# A nanobody against a gammaproteobacterial thioredoxin family protein

The target, a thioredoxin family protein from Gammaproteobacteria: MKKIRIYVRRGCHLCERLLEELMPLVRDQMLLDVVDIESRSEWKEKFKTQIPVVEYEGKFVCRYKLDVSAIRRILANLGES

The starting nanobody: EVQLVESGGGLVQPGGSLTLSCAASGFTFSFRLMAWYRQAPGKKRELVAGIYLNFPLYYMDSVKGRFTISRDNAKNSVYLQMNSLRAEDTAVYYCAAQERPRGLDEEAYDYWGQGTLVTVSS

Here is the predicted structure of the unmutated complex.
């Protein structure tokens, strides 16, 4: 099963809102890979305060607000592998 | 110091239900990623379900629609409701926690309980 990653931080209200929107879209089709940027110095340096960020297969998908069209394109392509 | 204590395991008939509980102690509750793992004899330990805040992040395919992970922050506890149990669900079930979320890999979990045995047998 493919993973979709979201970079978050403790106390981030935008992160919680994005999770609320992302979860129902990917439920049962993808693993939701939540990582806290404070867990690794490389994530903290890369993202700093510019979170949440959604990433798929190492590529940027969206930041701050969910890009529903981008998620739908990813989901459509899962059937083609 | 953090302790995770599982309970609710036991012997159950196929098609039956059990509720597993995981009570945490020795820490101030915060933004931890919590999970249930299981290990059947002779098998690798496998992730069953995971939860962050009140968002279920993951269910393994064989348990989807039968198992539900949930969390009660006021009681500092995580639950696994197991319905329609099958013989293949027989395993020791472990509660695990990540202090800060850093992925779904087993190595990312900082705290582990001792396990509770679930046996599904006629």
């Amino acid at each position: 099963m493919k993973k979709i990653r979201i970079y978050v931080r403790r106390g981030c209200h935008l992160c919680e809102r994005l999770l609320e929107e992302l979860m129902p879209l990917v439920r049962d089709q993808m693993l939701l890979d939540v990582v806290d940027i404070e867990s690794r110095s490389e994530w903290k340096e890369k993202f700093k305060t510019q979170i949440p960020v959604v990433e798929y297969e190492g590529k940027f998908v969206c930041r701050y607000k969910l890009d529903v069209s981008a998620i739908r394109r990813i989901l459509a392509n899962l059937g083609e592998s | 110091e953090v302790q995770l204590v599982e309970s609710g395991g036991g012997l159950v008939q196929p098609g039956g239900s059990l509720t597993l509980s995981c009570a945490a102690s020795g820490f101030t509750f915060s933004f931890r990623l919590m999970a249930w793992y299981r290990q059947a004899p002779g098998k690798k330990r496998e992730l069953v379900a995971g939860i962050y805040l009140n968002f279920p992040l993951y269910y393994m395919d064989s348990v989807k629609g039968r198992f539900t992970i949930s969390r009660d922050n006021a009681k500092n506890s995580v639950y696994l409701q197991m319905n329609s149990l099958r013989a293949e669900d027989t395993a020791v079930y472990y509660c695990a926690a990540q202090e800060r979320p850093r992925g779904l890999d087993e190595e990312a979990y900082d705290y582990w309980g001792q396990g509770t045995l679930v046996t599904v047998s006629s």

Numbering runs sequentially along each chain, not by an antibody scheme. All structures and binding effects here come from computation, with nothing measured at the bench.

The site spans a target strand, Leu31 to Asp36, and a helix face bearing Glu16, Leu19, Glu20 and Met23, with Arg10, Ser39 and Arg40 nearby. The nanobody's CDR2 lays hydrophobic side chains across helix and strand, CDR3 follows the strand toward target Ser39, and CDR1 meets the target's Arg10 loop. Each candidate is made from, and compared with, the best design so far, the working design.

## The helix face and the ends of the strand

The first candidate pairs Pro56Phe in CDR2 with Arg102Asn in CDR3 and is superior by the score. Proline only grazes target Met23, whereas phenylalanine rests against it. Asparagine keeps the contact with target Ser39 and adds a hydrogen bond to Arg40. Either change could account for the gain, and both pass into the working design.

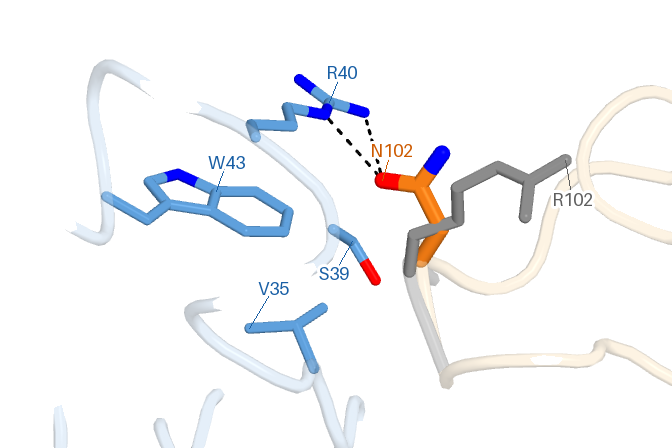
Arg102Asn near target Ser39, Arg40 and Trp43, with the old side chain gray, the new one orange and target residues blue. Here and below, any dashes link polar atoms that lie close in one sampled model; only those that persist from model to model count as bonds in the text.

With Phe55Asn in CDR2, predicted affinity decreases. The ring covers target Leu19, Glu20 and Met23, while the smaller, polar asparagine loses Glu20 and probably buries the helix less well. A backbone hydrogen bond between binder Leu57 and target Leu32 also disappears.

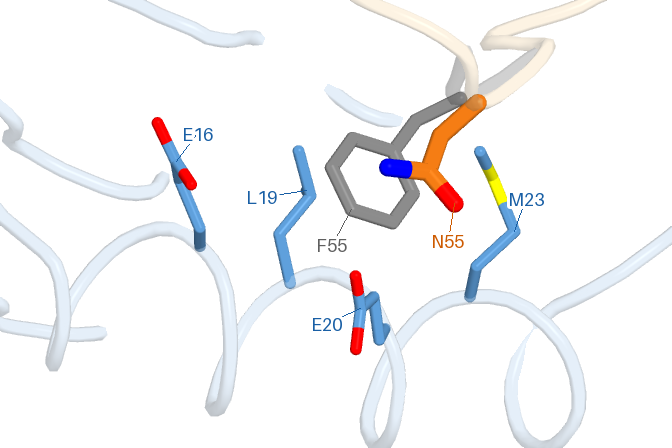
Phe55Asn beside target Leu19, Glu20 and Met23.

Leu104Lys in CDR3 is computed to be strongly unfavorable. Leucine lies against target Lys3, Leu31 and Asp33, and with lysine the complex cannot be modelled reliably. Trading a branched hydrophobe for a positive charge near Lys3 may cost more than Asp33 can repay.

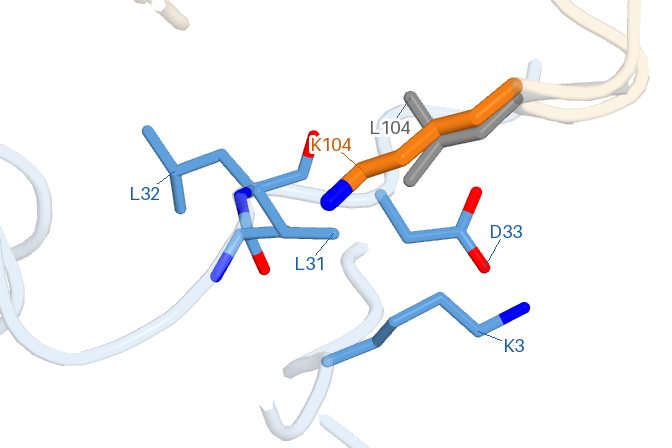
Leu104Lys overlaid on the working design's pose, near target Lys3, Leu31 and Asp33.

Combining Phe55Ile with the reversion Asn102Arg is expected to hurt. Isoleucine reaches the same helix residues as phenylalanine, but arginine gives up the hydrogen bond to target Arg40, and binder Leu104 loses target Lys3 and Asp33. The two substitutions' shares cannot be separated.

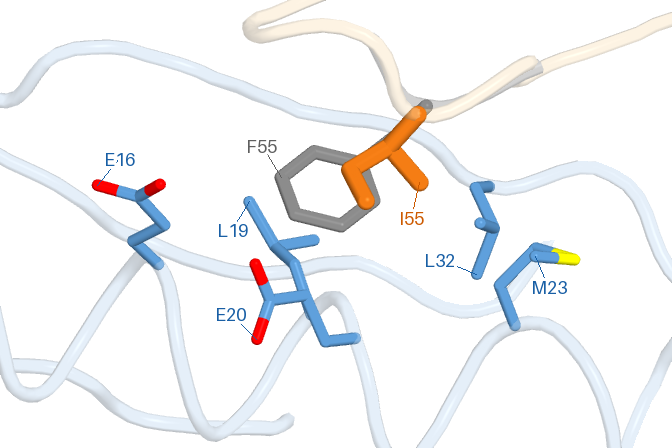
Phe55Ile with target Leu19, Glu20, Met23 and Leu32.

## CDR3 along the strand

Leu33Asp in CDR1 together with Pro101Asp in CDR3 is far inferior by the score, and yields no dependable binding mode. Binder Leu33 only brushes target Val34. Pro101 is much more engaged, nestling against target Val34, Val35 and Asp36 while its backbone hydrogen bonds to Asp36 and Ser39. A carboxylate there could repel Asp36, though either new charge may be responsible.

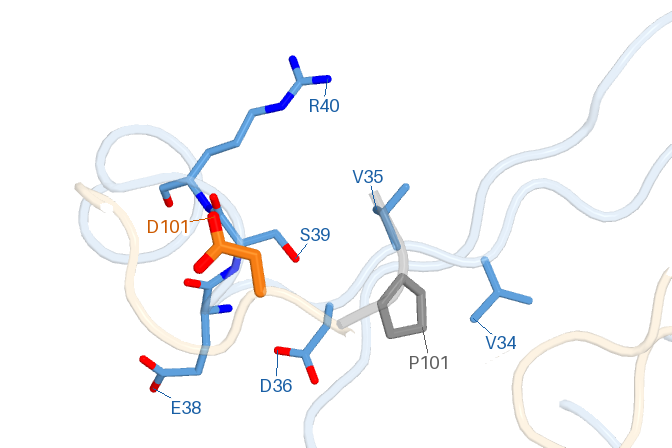
Pro101Asp superimposed on the working design's pose, beside target Val34, Val35, Asp36 and Ser39.

Predicted affinity decreases sharply with Pro101Leu plus Leu104Tyr. Both original residues sit on the target strand, proline at Val34 to Asp36 and leucine at Leu31 and Asp33. Their bulkier replacements leave the nanobody's placement uncertain, so there are no new contacts to interpret.

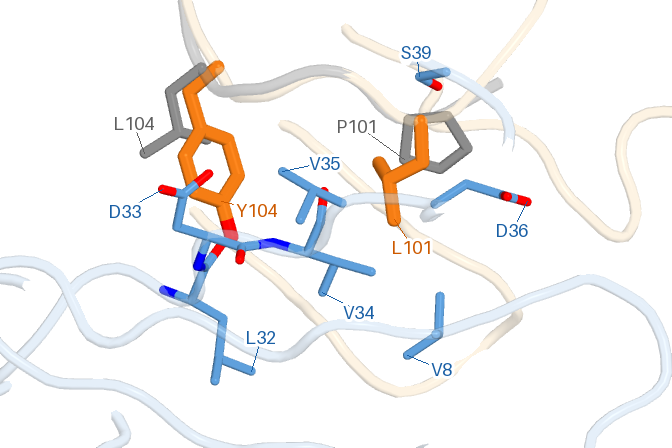
Pro101Leu and Leu104Tyr laid onto the working design's pose, along target Leu32 to Asp36.

Leu104Tyr alone is computed to be unfavorable, though less severely. Tyrosine keeps target Leu31 and Asp33 and hydrogen bonds to the Leu32 backbone, but loses Lys3, and binder Leu57 loses its own bond to that backbone. The milder result suggests that Pro101Leu contributes substantially to the preceding loss.

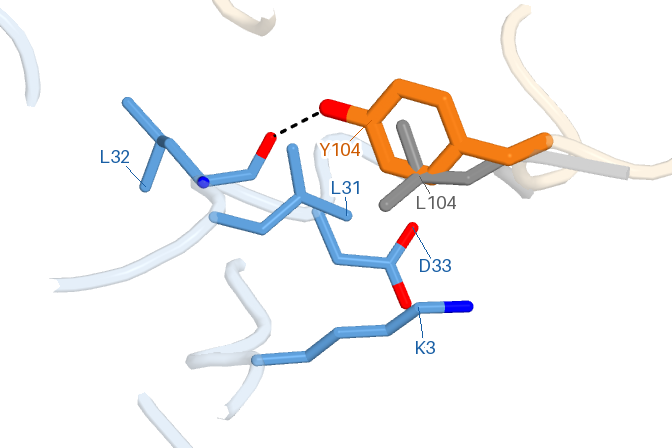
Leu104Tyr among target Lys3, Leu31, Leu32 and Asp33.

## CDR2 between helix and strand

Phe55Trp is inferior by the score. The larger ring holds target Leu19 and Glu20 but exchanges Met23 for Glu16. Binder Tyr52 loses target Val8, and binder Leu57 its backbone bond to the strand, suggesting that the extra bulk displaces the loop.

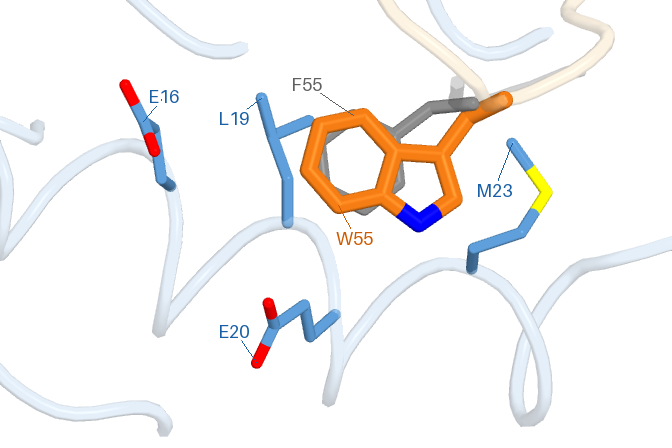
Phe55Trp against target Glu16, Leu19, Glu20 and Met23.

Phe55Leu is also expected to hurt. Of phenylalanine's target partners, leucine retains only Leu19, and binder Tyr52 again leaves target Val8. Hydrophobicity alone seems insufficient, and the size and flat shape of a phenyl ring probably matter.

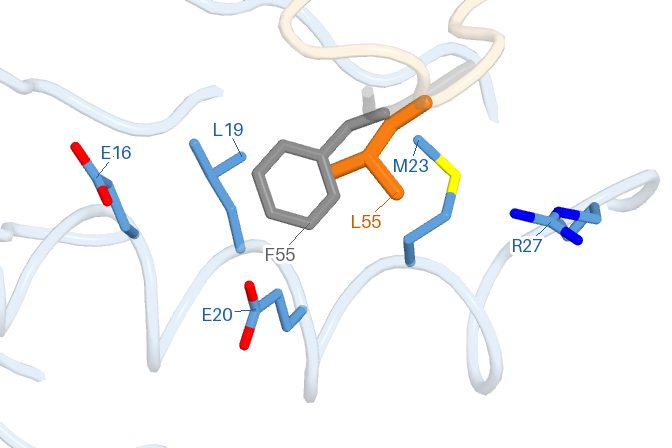
Phe55Leu near target Leu19, Glu20, Met23 and Arg27.

For Leu57Arg, predicted affinity decreases greatly. Leucine meets target Leu32 through both nonpolar contact and a backbone hydrogen bond, whereas the arginine variant finds no convincing placement. A long, charged side chain is presumably hard to accommodate where the backbones come together.

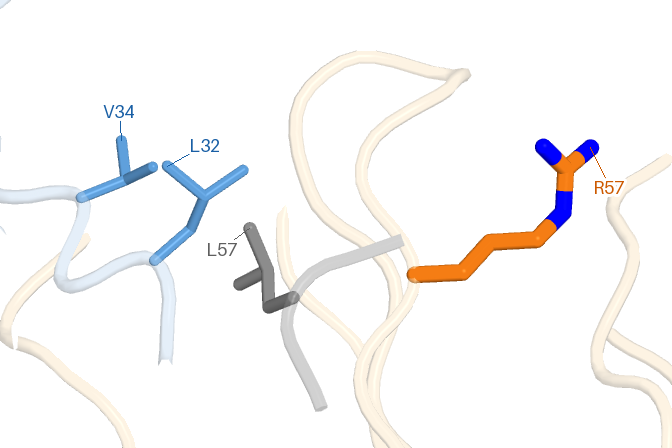
Leu57Arg overlaid on the working design's pose, with target Leu32 and Val34.

## The CDR3 backbone

Gly103Phe is computed to be highly unfavorable. Glycine only skims target Asp33, Val34 and Val35, yet with phenylalanine no reliable complex emerges. There may be no room for a side chain, or the loop may need backbone angles that glycine adopts most easily.

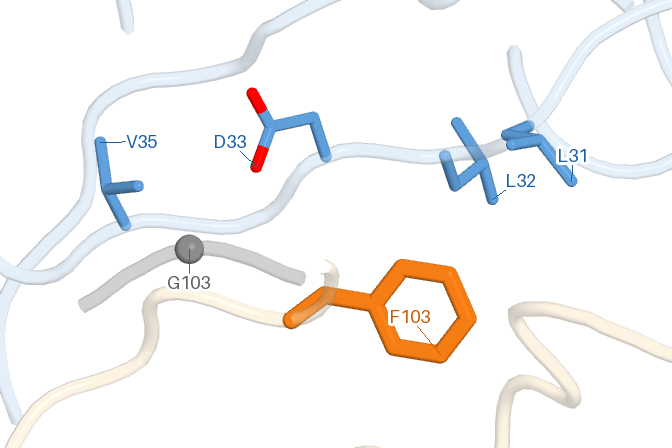
Gly103Phe set onto the working design's pose, near target Leu31, Leu32, Asp33 and Val35.

The candidate carrying Pro101Thr and Gly103Ile is far inferior by the score. It replaces both the proline seated on the target strand and the nearby glycine with β-branched residues, and its docking is unresolved. An altered loop shape is plausible, but neither substitution is isolated.

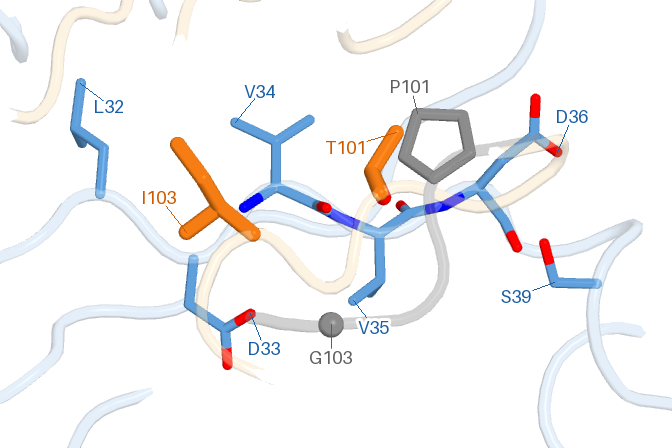
Pro101Thr and Gly103Ile superimposed on the working design's pose, along target Leu32 to Asp36.

## CDR1 and the contacts around the strand

Phe31Arg in CDR1 is expected to hurt. Arginine forms a salt bridge with target Glu16 but abandons the ring's contacts with Arg10 and Gly11. Binder Glu99 also loses its backbone hydrogen bond to target Arg10, and binder Tyr52 its contact with target Val8. The new ion pair apparently does not cover these losses.

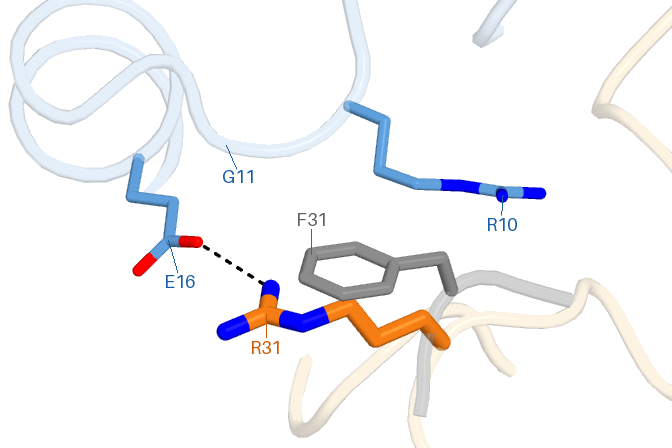
Phe31Arg with target Arg10, Gly11 and Glu16.

Asn102Ile in CDR3 decreases predicted affinity. Isoleucine touches target Trp43 in place of Ser39 and has no side-chain group to hydrogen bond with Arg40. Binder Pro101 and Leu104 shed contacts too, so the effect seems to spread along the loop.

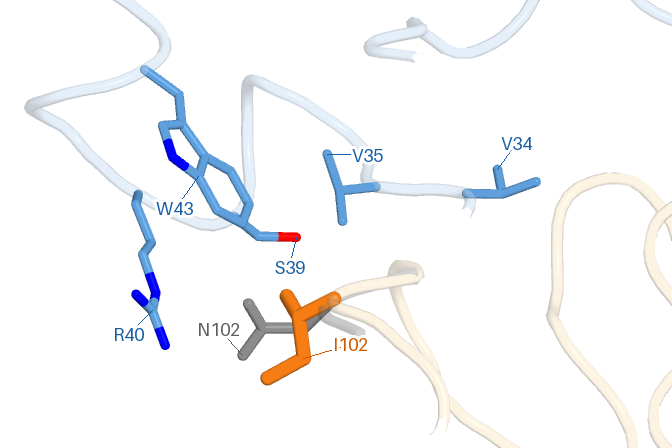
Asn102Ile near target Ser39, Arg40 and Trp43.

Tyr58Arg in CDR2 is expected to hurt badly. Tyrosine leans on target Leu31, and with arginine the binding geometry becomes uncertain. A flexible, charged side chain is probably a poor cover for that leucine.

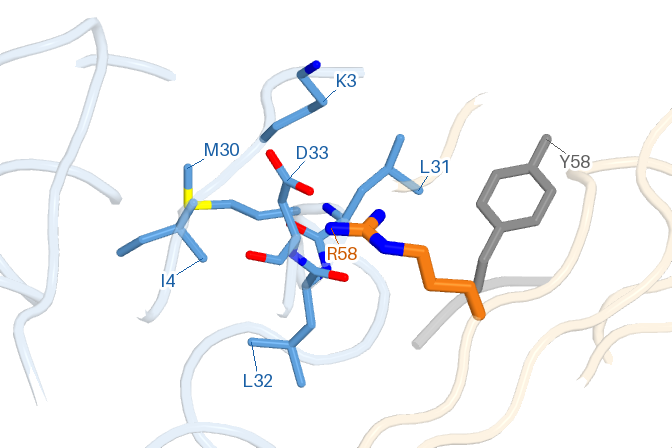
Tyr58Arg laid onto the working design's pose, near target Lys3, Leu31 and Asp33.

Arg32Ala in CDR1 is computed to be favorable and joins the working design. The arginine sits close to target Arg10, while alanine makes no lasting contact with the target. Relief of charge repulsion is the likely benefit, even though binder Pro101 no longer presses against target Asp36 and keeps only its backbone bond there.

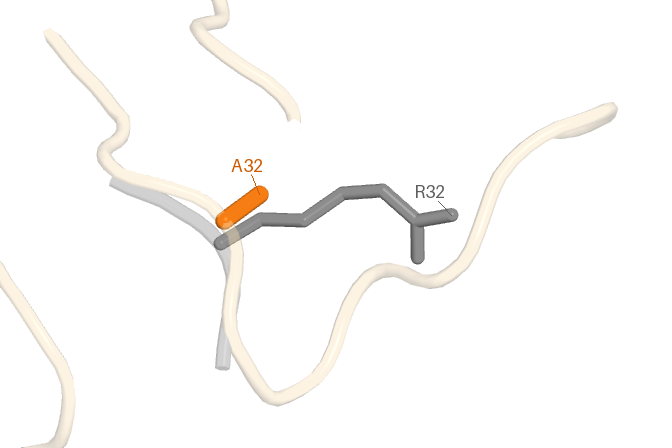
Arg32Ala, with no target residue close enough to be drawn.

Tyr52Ile in CDR2 with Pro101Gln in CDR3 is far inferior by the score. Tyrosine bridges target Val8, Leu19 and Val34, and proline lies on Val34 and Val35. The variant has no trustworthy docked arrangement, which could reflect the loss of either hydrophobic contact or both.

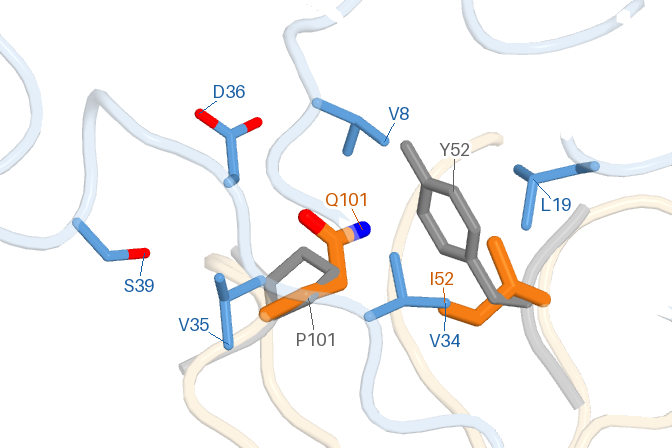
Pro101Gln and Tyr52Ile overlaid on the working design's pose, with target Val8, Leu19, Val34 and Val35.

## The whole interface

The best design of the series: EVQLVESGGGLVQPGGSLTLSCAASGFTFSFALMAWYRQAPGKKRELVAGIYLNFFLYYMDSVKGRFTISRDNAKNSVYLQMNSLRAEDTAVYYCAAQERPNGLDEEAYDYWGQGTLVTVSS

It carries Arg32Ala, Pro56Phe and Arg102Asn and is far superior to the start by the score. Its interface is predicted with moderate confidence.

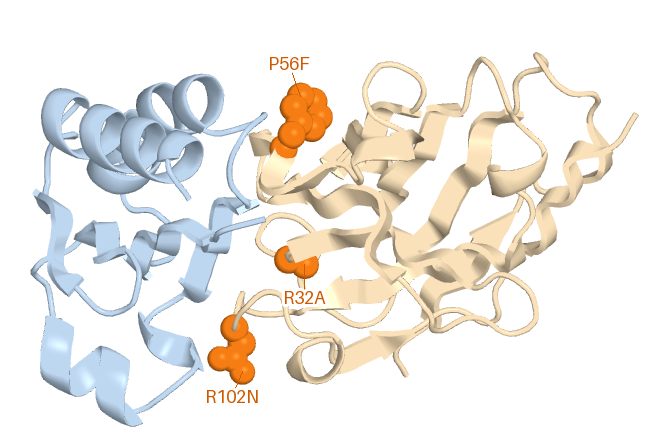
The final complex, target pale blue and binder pale orange, with side chains that differ from the start as orange spheres.

The predictions favor a hydrophobic CDR2 across the target's helix and strand. Phenylalanine is the preferred residue among those tried at binder position 55, while Leu57 and Tyr58 cover target Leu32 and Leu31. Binder Tyr52 and Phe56 extend this surface, although neither is varied alone.

In CDR3, they favor Pro101 and Gly103 lying close along the strand, with the caveat that proline is only ever replaced alongside another residue. Position 102 suits asparagine, which can hydrogen bond to target Arg40, and position 104 suits leucine. In CDR1, they favor a ring at 31 against target Arg10 and a small, neutral residue at 32.

The changes to avoid, by these predictions, are positive charge at binder positions 31, 32, 57, 58 and 104, bulk at 103, and substitutions that gain one polar bond at the expense of the surrounding contacts.